The target is a DUF6590 domain-containing protein from the Colletotrichum orchidearum species complex.

Target sequence: MRGPYGEEFYVGIRRFVVVANDEGHSNCVPILTYGGKGCRKNGVKARTHGIIYTSRKPHMVPGEPSLGFKEVKARLIDGETLSRESRINYAKICTVEHNVKVLLIGNVVKDDVRVISNAVDDCWQQKKQLQYQYGY

Starting antibody Fv, with heavy (HC) and light (LC) chains each numbered sequentially: VH: EVQLVESGGGLVQPGGSLRLSCAASGYTFRDNDMNWVRQAPGKGLEWVGWISPLSGSTTYAADFKRRFTFSLDTSKSTAYLQMNSLRAEDTAVYYCAKEQLTDDDLGDALDVWGQGTLVTVSS VL: DIQMTQSPSSLSASVGDRVTITCSASQDIEKYFNWYQQKPGKAPKVLIYFGSKLESGVPSRFSGSGSGTDFTLTISSLQPEDFATYYCQQAFRDPLTFGQGTKVEIK

The two are predicted to dock like this:
């Protein structure tokens, strides 16, 4: 896609896990591969991440540090895939407005939904404790 | 050119022990989980378990969990199956098989097999 | 454990025939399902993975279909080298389990 001055734009798809729905928006956490490196990529805090996978077992990336949260399994609709390097960043809560067009590509399996909510809560509580330690 | 070669099979008495080897070549050994599958004479395929060269994690089918142990020598690109307390029903051809790895997380078939090594447990 | 029930146990066919083998899982396994071919005295060889994806080097006369609990392997025009035993296998969860096999014989 080209802009009005000849520059090129890259149009991509972001994948999210819905954590909570509210009126007018959803709170989500992103699914990222970090360029296929997973949490081995420099600057990525593995302790705030967990694996999301679609096969029968999670797959680590060679050289990746231990992740902070238990893996979760997703069941996707036909034709949709996640790479083996897919990770959820539970510390990066994003708001997605309900007027934005989205495609539902699958669900986290029922038994793993609590892992997601607990991981988001843990990351939020760690932020609050650091705030309290350093003041207002 | 991916090859798996099993060795170490042979005749053993009930209650005995045997260690099988699976020498791998033609791929990066740490990248793919290694499975063991056996086949009794004239019978179907029975999964024994897998070991991850990357993490060291193992999973065993319930019937083998107490008697069989997987291990690795990554410097030799070799997987091992230690079998203890062998019984007549353990008589089978034992295969090692490489698990496929696909970018889309859809493939986990056993895509390369060795030719197998025969274990016979008989008095 | 997920049980895989394969049908038929054996069949006889001629070169050029269309052959269909079915496999049923005891629970929903999505498409995490594979087909293998085994010739006498040889190790199994994967034909189809993820229900319908053809393994590299496998002839296009082989095809797989199905999702959920019911899966089918089809050989569109049987060749002399296709007389073998075929196994289905679920890969949805450990322990990995195989069907009992289908022997395809010369009529």
């Amino acid at each position: 896609m080209r802009g009005p001055y000849g520059e090129e734009f890259y149009v991509g798809i972001r994948r999210f896990v819905v954590v909570a729905n509210d009126e007018g928006h959803s709170n989500c956490v992103p699914i990222l591969t970090y360029g296929g490196k997973g949490c081995r990529k420099n600057g990525v805090k593995a302790r705030t991440h967990g694996i999301i996978y679609t096969s029968r077992k999670p797959h680590m990336v060679p050289g990746e540090p231990s992740l902070g949260f238990k893996e979760v399994k997703a069941r996707l609709i036909d034709g949709e895939t996640l790479s083996r390097e897919s990770r959820i960043n539970y510390a990066k809560i994003c708001t997605v407005e309900h007027n934005v067009k989205v495609l539902l590509i699958g669900n986290v399996v029922k038994d793993d939904v609590r892992v997601i909510s607990n991981a988001v809560d843990d990351c939020w509580q760690q932020k609050k404790q650091l705030q309290y330690q350093y003041g207002y | 050119e991916v090859q798996l070669v099993e060795s170490g099979g042979g005749l053993v008495q009930p209650g005995g022990s045997l260690r099988l080897s699976c020498a791998a070549s033609g791929y990066t050994f740490r990248d793919n989980d290694m499975n063991w599958v056996r086949q009794a004479p004239g019978k179907g395929l029975e999964w024994v378990g897998w070991i991850s060269p990357l993490s060291g994690s193992t999973t065993y089918a319930a019937d083998f969990k107490r008697r069989f142990t997987f291990s690795l020598d990554t410097s030799k690109s070799t997987a091992y199956l230690q079998m203890n307390s062998l019984r007549a029903e353990d008589t089978a051809v034992y295969y090692c098989a490489k698990e496929q790895l696909t970018d889309d997380d859809l493939g986990d078939a056993l895509d390369v097999w060795g030719q197998g090594t025969l274990v016979t447990v008989s008095s | 454990d997920i049980q895989m029930t394969q049908s038929p146990s054996s069949l006889s066919a001629s070169v050029g025939d269309r052959v269909t083998i079915t496999c049923s899982a005891s629970q929903d396994i999505e498409k995490y399902f594979n087909w293998y071919q085994q010739k006498p005295g040889k190790a199994p060889k994967v034909l189809i993975y993820f229900g319908s994806k053809l393994e590299s080097g496998v002839p296009s006369r082989f095809s797989g279909s199905g999702s959920g609990t019911d899966f089918t392997l089809t050989i569109s025009s049987l060749q002399p080298e296709d007389f073998a035993t075929y196994y289905c296998q679920q890969a949805f969860r450990d322990p990995l389990t195989f069907g009992q096999g289908t022997k395809v014989e010369i009529k």

All structures and binding outcomes described here are computed, not measured.

## Mutant 1: HC p.Leu54Phe

HC Leu54, in CDR-H2, rests against target Met60 and Pro62. Replacing it with phenylalanine makes predicted affinity fall sharply, and no reliable binding pose is found. Both side chains are hydrophobic, so the rigid ring may simply fit this patch less well than leucine.

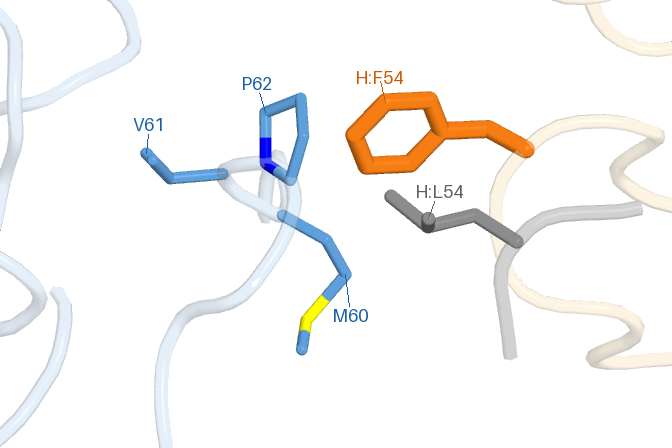
HC p.Leu54Phe near target Met60, Val61 and Pro62, with the old side chain gray, the new one orange and target residues blue. Throughout, dashed lines are the polar contacts of just the one model drawn; some don't hold up in repeat predictions, and the text doesn't count them.

## Mutant 2: HC p.Leu101Ile

This change moves the branch point of HC Leu101, a CDR-H3 residue lying against target Arg84. The mutant is far inferior by the score and has no dependable pose. Branching next to the backbone may disturb the loop, whose next two residues hydrogen-bond to Arg84.

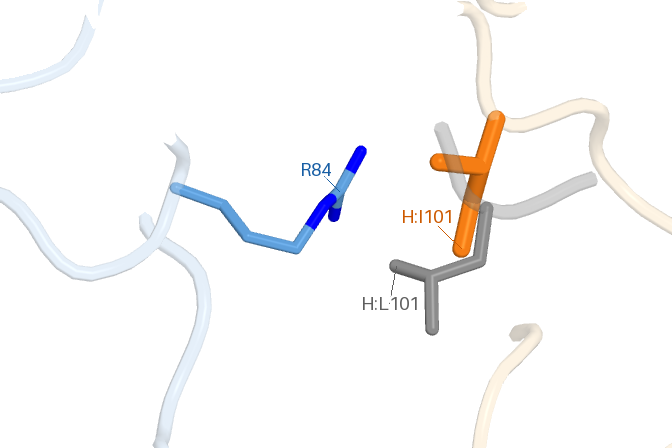
HC p.Leu101Ile beside target Arg84.

## Mutant 3: HC p.Asp105Asn

HC Asp105, in CDR-H3, hydrogen-bonds to the backbones and side chains of target Thr54 and Ser55, and contacts Arg84. With asparagine here, predicted affinity falls steeply and the complex cannot be modelled with confidence. The amide keeps the size but loses the charge and one accepting oxygen, suggesting that the site needs a carboxylate.

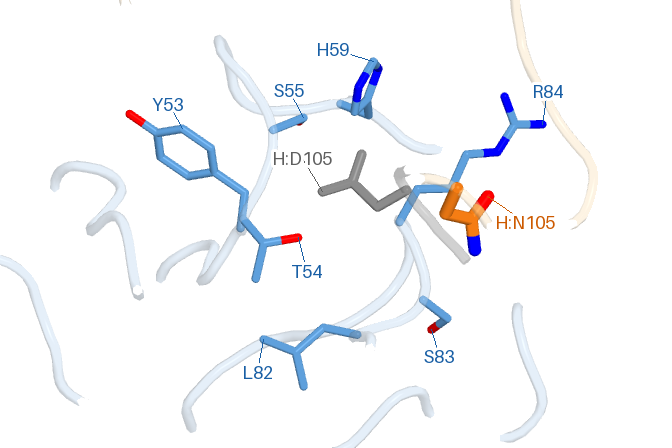
HC p.Asp105Asn among target Thr54, Ser55, His59 and Arg84.

## Mutant 4: LC p.Arg93Glu/p.Asp94Ala

In CDR-L3, LC Arg93 only grazes target Arg56, while LC Asp94 forms a salt bridge with it. Together the changes prove far inferior by the score, leaving the pose uncertain. Loss of the salt bridge is a plausible cause, although neither change is tested alone.

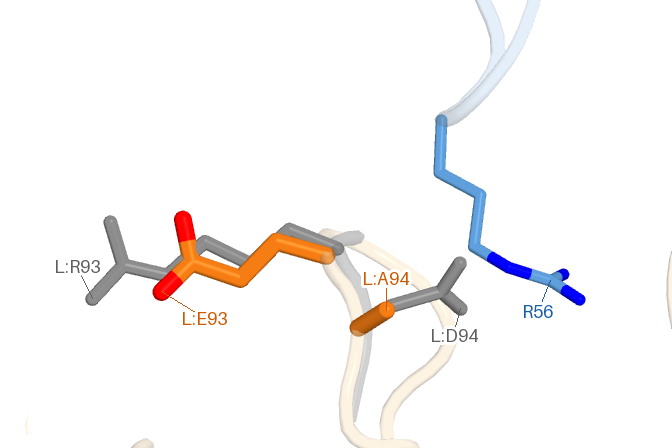
LC p.Arg93Glu/p.Asp94Ala near target Arg56.

## Mutant 5: HC p.Asp33Gln

Glutamine replaces HC Asp33, the CDR-H1 residue that forms a salt bridge with target Lys57. A large fall in predicted affinity follows, and no convincing pose emerges. A longer, neutral side chain probably cannot stand in for the charge pair.

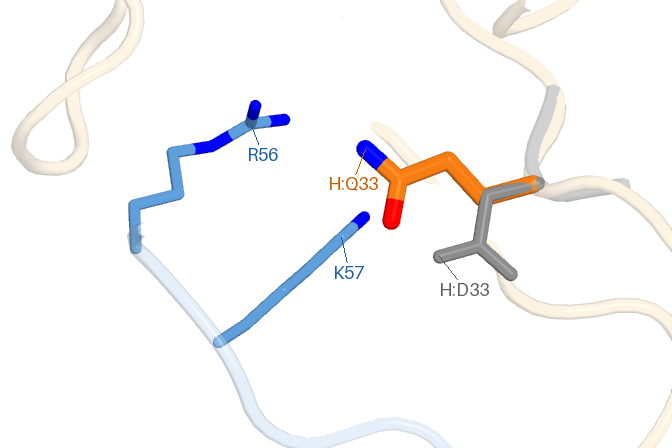
HC p.Asp33Gln near target Arg56 and Lys57.

## Mutant 6: LC p.Tyr32Phe/p.Leu96Lys

LC Tyr32, in CDR-L1, lies against target Thr54 and Ser55 and hydrogen-bonds to the Thr54 backbone. LC Leu96, in CDR-L3, leans on target Arg56. The double mutant is much inferior to the starting design by the score, with no trustworthy pose. It loses a hydroxyl and swaps a nonpolar neighbor of Arg56 for a like charge, and this result alone cannot separate the two effects.

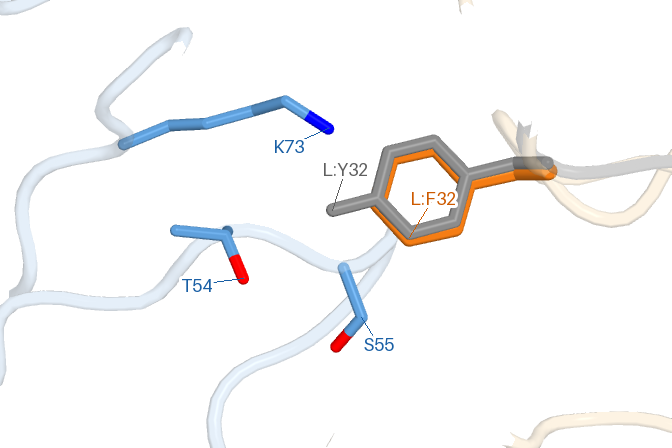
LC p.Tyr32Phe near target Thr54, Ser55 and Lys73.

## Mutant 7: LC p.Tyr32Phe/p.Phe92Glu

The same change at LC Tyr32, the neighbor of target Thr54 and Ser55, is paired with one at LC Phe92, which lightly brushes target Arg56 and Lys73 from CDR-L3. Predicted affinity rises, and both changes are carried forward.

LC Phe32 keeps contact with Ser55 without the hydrogen bond to Thr54, and LC Glu92 forms a salt bridge with Lys73. Elsewhere, HC Asp103 comes close to the like-charged target Glu85. The new salt bridge may explain the gain, but it is not isolated. Since Phe32 is tolerated here, LC Lys96 becomes the likelier liability in mutant 6.

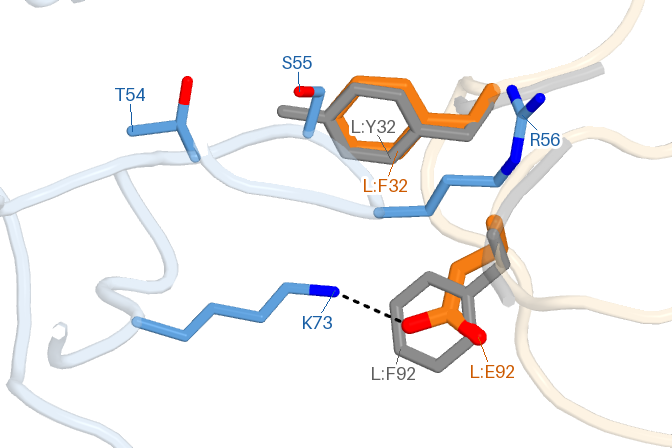
LC p.Tyr32Phe/p.Phe92Glu with target Thr54, Ser55, Arg56 and Lys73.

## Mutant 8: LC p.Ala91Ser

This change adds a hydroxyl to LC Ala91, a CDR-L3 residue in marginal contact with target Arg56. Predicted affinity is essentially unchanged against the best design so far, and alanine stays. Serine makes the same faint contact, so its hydroxyl apparently adds nothing useful.

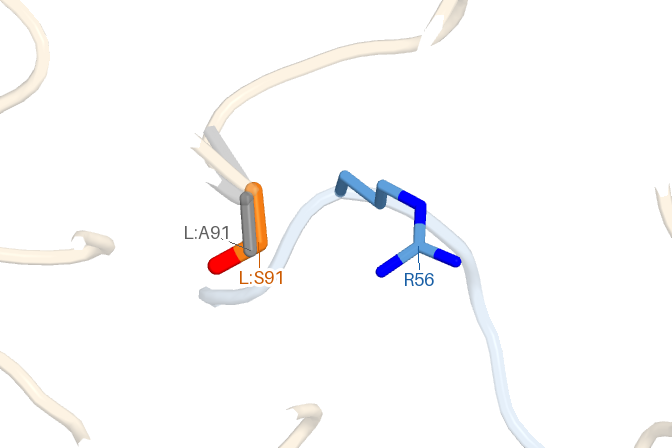
LC p.Ala91Ser beside target Arg56.

## Mutant 9: LC p.Phe32Met/p.Leu96Asp

LC Phe32 sits against target Ser55, and LC Leu96 against target Arg56. Changing both makes the design far inferior by the score, and its placement on the target becomes unreliable. Although aspartate complements arginine in charge, it fares no better in this pairing than lysine did in mutant 6. Position 96 may need nonpolar packing, though losing the ring at position 32 could also be responsible.

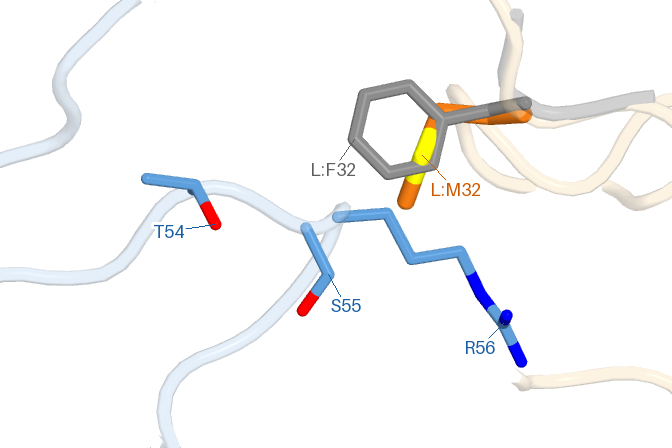
LC p.Phe32Met near target Thr54, Ser55 and Arg56.

## Mutant 10: HC p.Leu54Lys/p.Glu99Ser

HC Leu54 covers target Met60 and Pro62, while HC Glu99, in CDR-H3, forms salt bridges with both target Arg56 and Lys57. Predicted affinity falls far below that of the best design so far, and no firm pose results. Either change could account for this: one puts a charge on a hydrophobic patch, and the other removes an acid serving two basic residues.

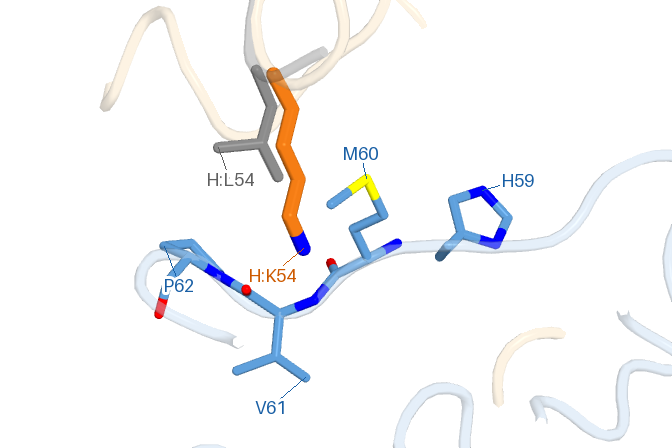
HC p.Leu54Lys near target His59, Met60, Val61 and Pro62.

## Mutant 11: HC p.Asp105Lys

This change reverses the charge of HC Asp105, which now hydrogen-bonds to target His59 as well as Thr54 and Ser55, and still contacts Arg84. The result is far inferior by the score.

HC Lys105 makes only glancing contact with target Ser83 and Arg84. The backbone hydrogen bonds from HC Thr102 and Asp103 to Arg84 disappear, as does the contact of HC Leu101 with His59. LC Glu92 gains a salt bridge to target Arg75, but LC Arg93 also approaches that like charge. A long cation seems unable to occupy the aspartate's site, which loosens the hold of CDR-H3.

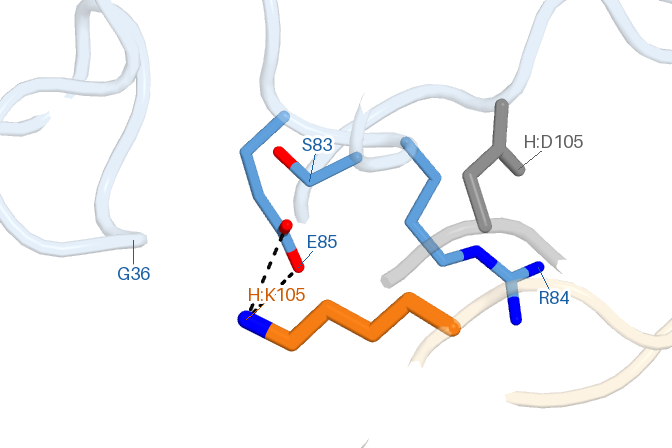
HC p.Asp105Lys near target Ser83, Arg84 and Glu85.

## Mutant 12: HC p.Asp105Ser

Serine offers a small polar group in place of HC Asp105, the hydrogen-bond partner of target Thr54, Ser55 and His59. Predicted affinity falls heavily, with no credible pose. Alongside the asparagine and lysine results, this suggests that polarity is not enough and the carboxylate itself matters.

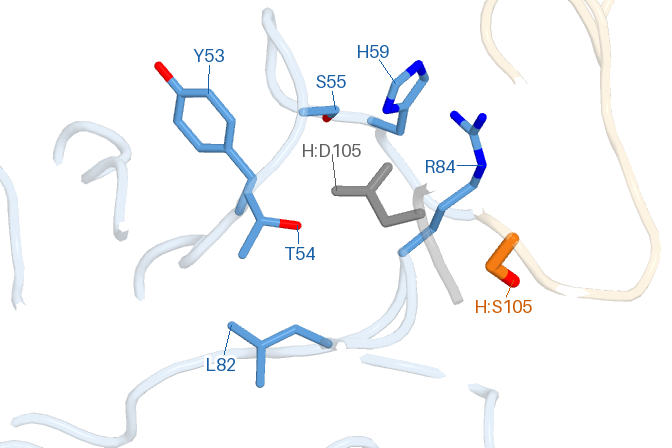
HC p.Asp105Ser among target Thr54, Ser55, His59 and Arg84.

## Mutant 13: LC p.Glu30Arg

LC Glu30, in CDR-L1, lies along target Arg75 and forms a salt bridge with it. The arginine mutant is superior by the score and becomes the best design so far.

LC Arg30 still lies against Arg75 and reaches the target Thr54 backbone with a hydrogen bond, while LC Glu92 gains a salt bridge to Arg75. These gains may outweigh the like charges of target Lys73 and Arg75 nearby. However, HC Asp105 also loses its hydrogen bonds to Thr54 and the Ser55 backbone, so the contacts explain the result only in part.

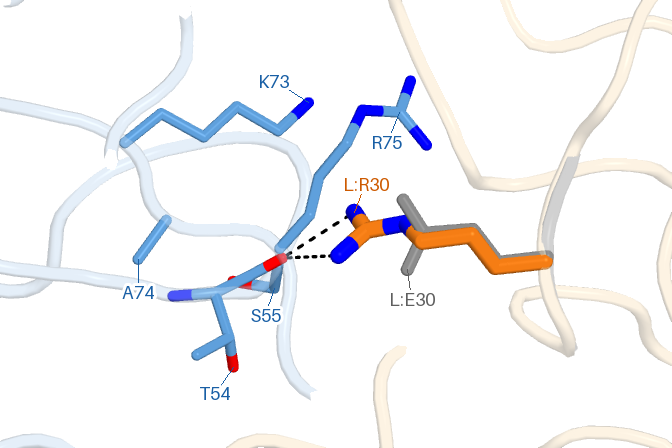
LC p.Glu30Arg with target Thr54, Lys73, Ala74 and Arg75.

## Mutant 14: HC p.Leu101Arg; LC p.Leu96Tyr

Two leucines change: HC Leu101, which contacts target His59 and Arg84, and LC Leu96, which contacts target Arg56. Predicted affinity falls markedly, and the pose is no longer well defined. Both replacements are bulkier and may not fit, and HC Arg101 could also repel Arg84. Their separate effects are unknown.

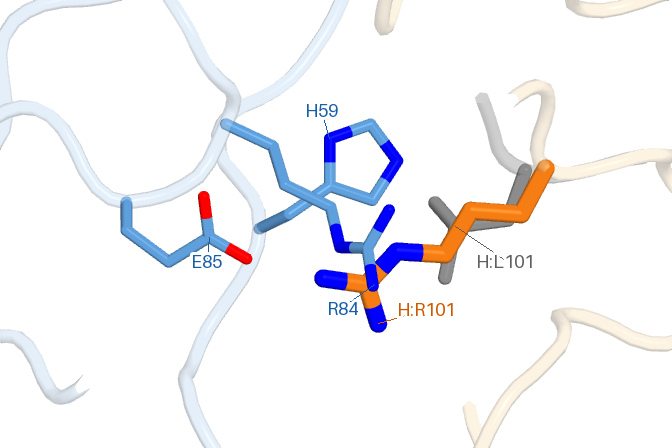
HC p.Leu101Arg near target His59, Arg84 and Glu85.

## Mutant 15: HC p.Leu106Gln

Glutamine replaces HC Leu106, a CDR-H3 residue resting on target Thr81. Predicted affinity rises, and the change is kept. HC Gln106 only skims target Glu80 and Thr81, but the adjacent HC Asp105 recovers its hydrogen bonds to Thr54 and the Ser55 backbone. The benefit is probably indirect, with a polar residue at this polar surface letting the loop settle more favorably.

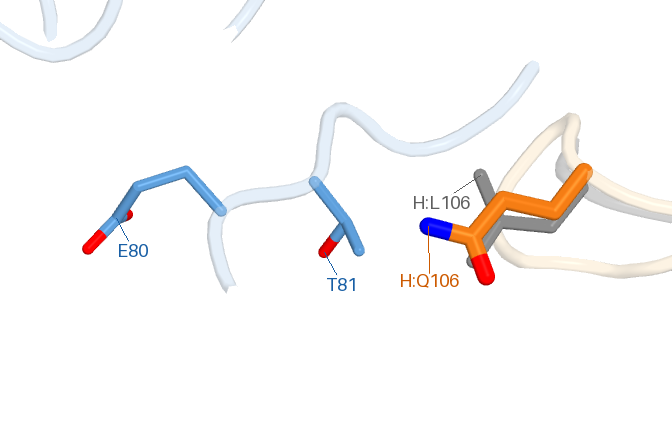
HC p.Leu106Gln beside target Glu80 and Thr81.

## What the predictions favor

Mutant 15 is the best design overall, with a confidently modelled interface and predicted affinity far above that of the starting design. It carries HC p.Leu106Gln and LC p.Glu30Arg/p.Tyr32Phe/p.Phe92Glu.

Final sequence: VH: EVQLVESGGGLVQPGGSLRLSCAASGYTFRDNDMNWVRQAPGKGLEWVGWISPLSGSTTYAADFKRRFTFSLDTSKSTAYLQMNSLRAEDTAVYYCAKEQLTDDDQGDALDVWGQGTLVTVSS VL: DIQMTQSPSSLSASVGDRVTITCSASQDIRKFFNWYQQKPGKAPKVLIYFGSKLESGVPSRFSGSGSGTDFTLTISSLQPEDFATYYCQQAERDPLTFGQGTKVEIK

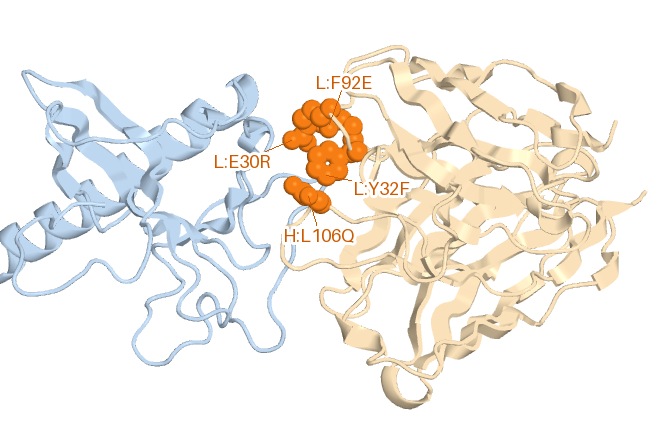
The final complex, with the target pale blue, the binder pale orange and side chains that differ from the start as orange spheres.

The predictions favor acidic side chains facing the target's basic residues. HC Asp33 and Glu99 pair with target Lys57, and HC Glu99, HC Asp108 and LC Asp94 with Arg56. LC Glu92 pairs with Lys73, LC Asp28 with Arg75, and HC Asp103 with Arg84. Aspartate at HC 105, bonded to target Thr54, Ser55 and His59, is the best-supported requirement.

Leucine is favored at HC 54 against target Met60 and Pro62, and at HC 101 against His59 and Arg84. It also appears preferable at LC 96 against Arg56, though that position is changed only in pairs. LC 32 accepts phenylalanine, HC 106 prefers glutamine to leucine, and LC 30 benefits from an arginine that reaches the backbone of target Thr54 and Ala74 despite the positive charges nearby.

The changes to avoid are those that remove the acids around target Thr54 to Lys57 or reshape the leucines at HC 54, HC 101 and LC 96, where even conservative replacements can greatly lower predicted affinity.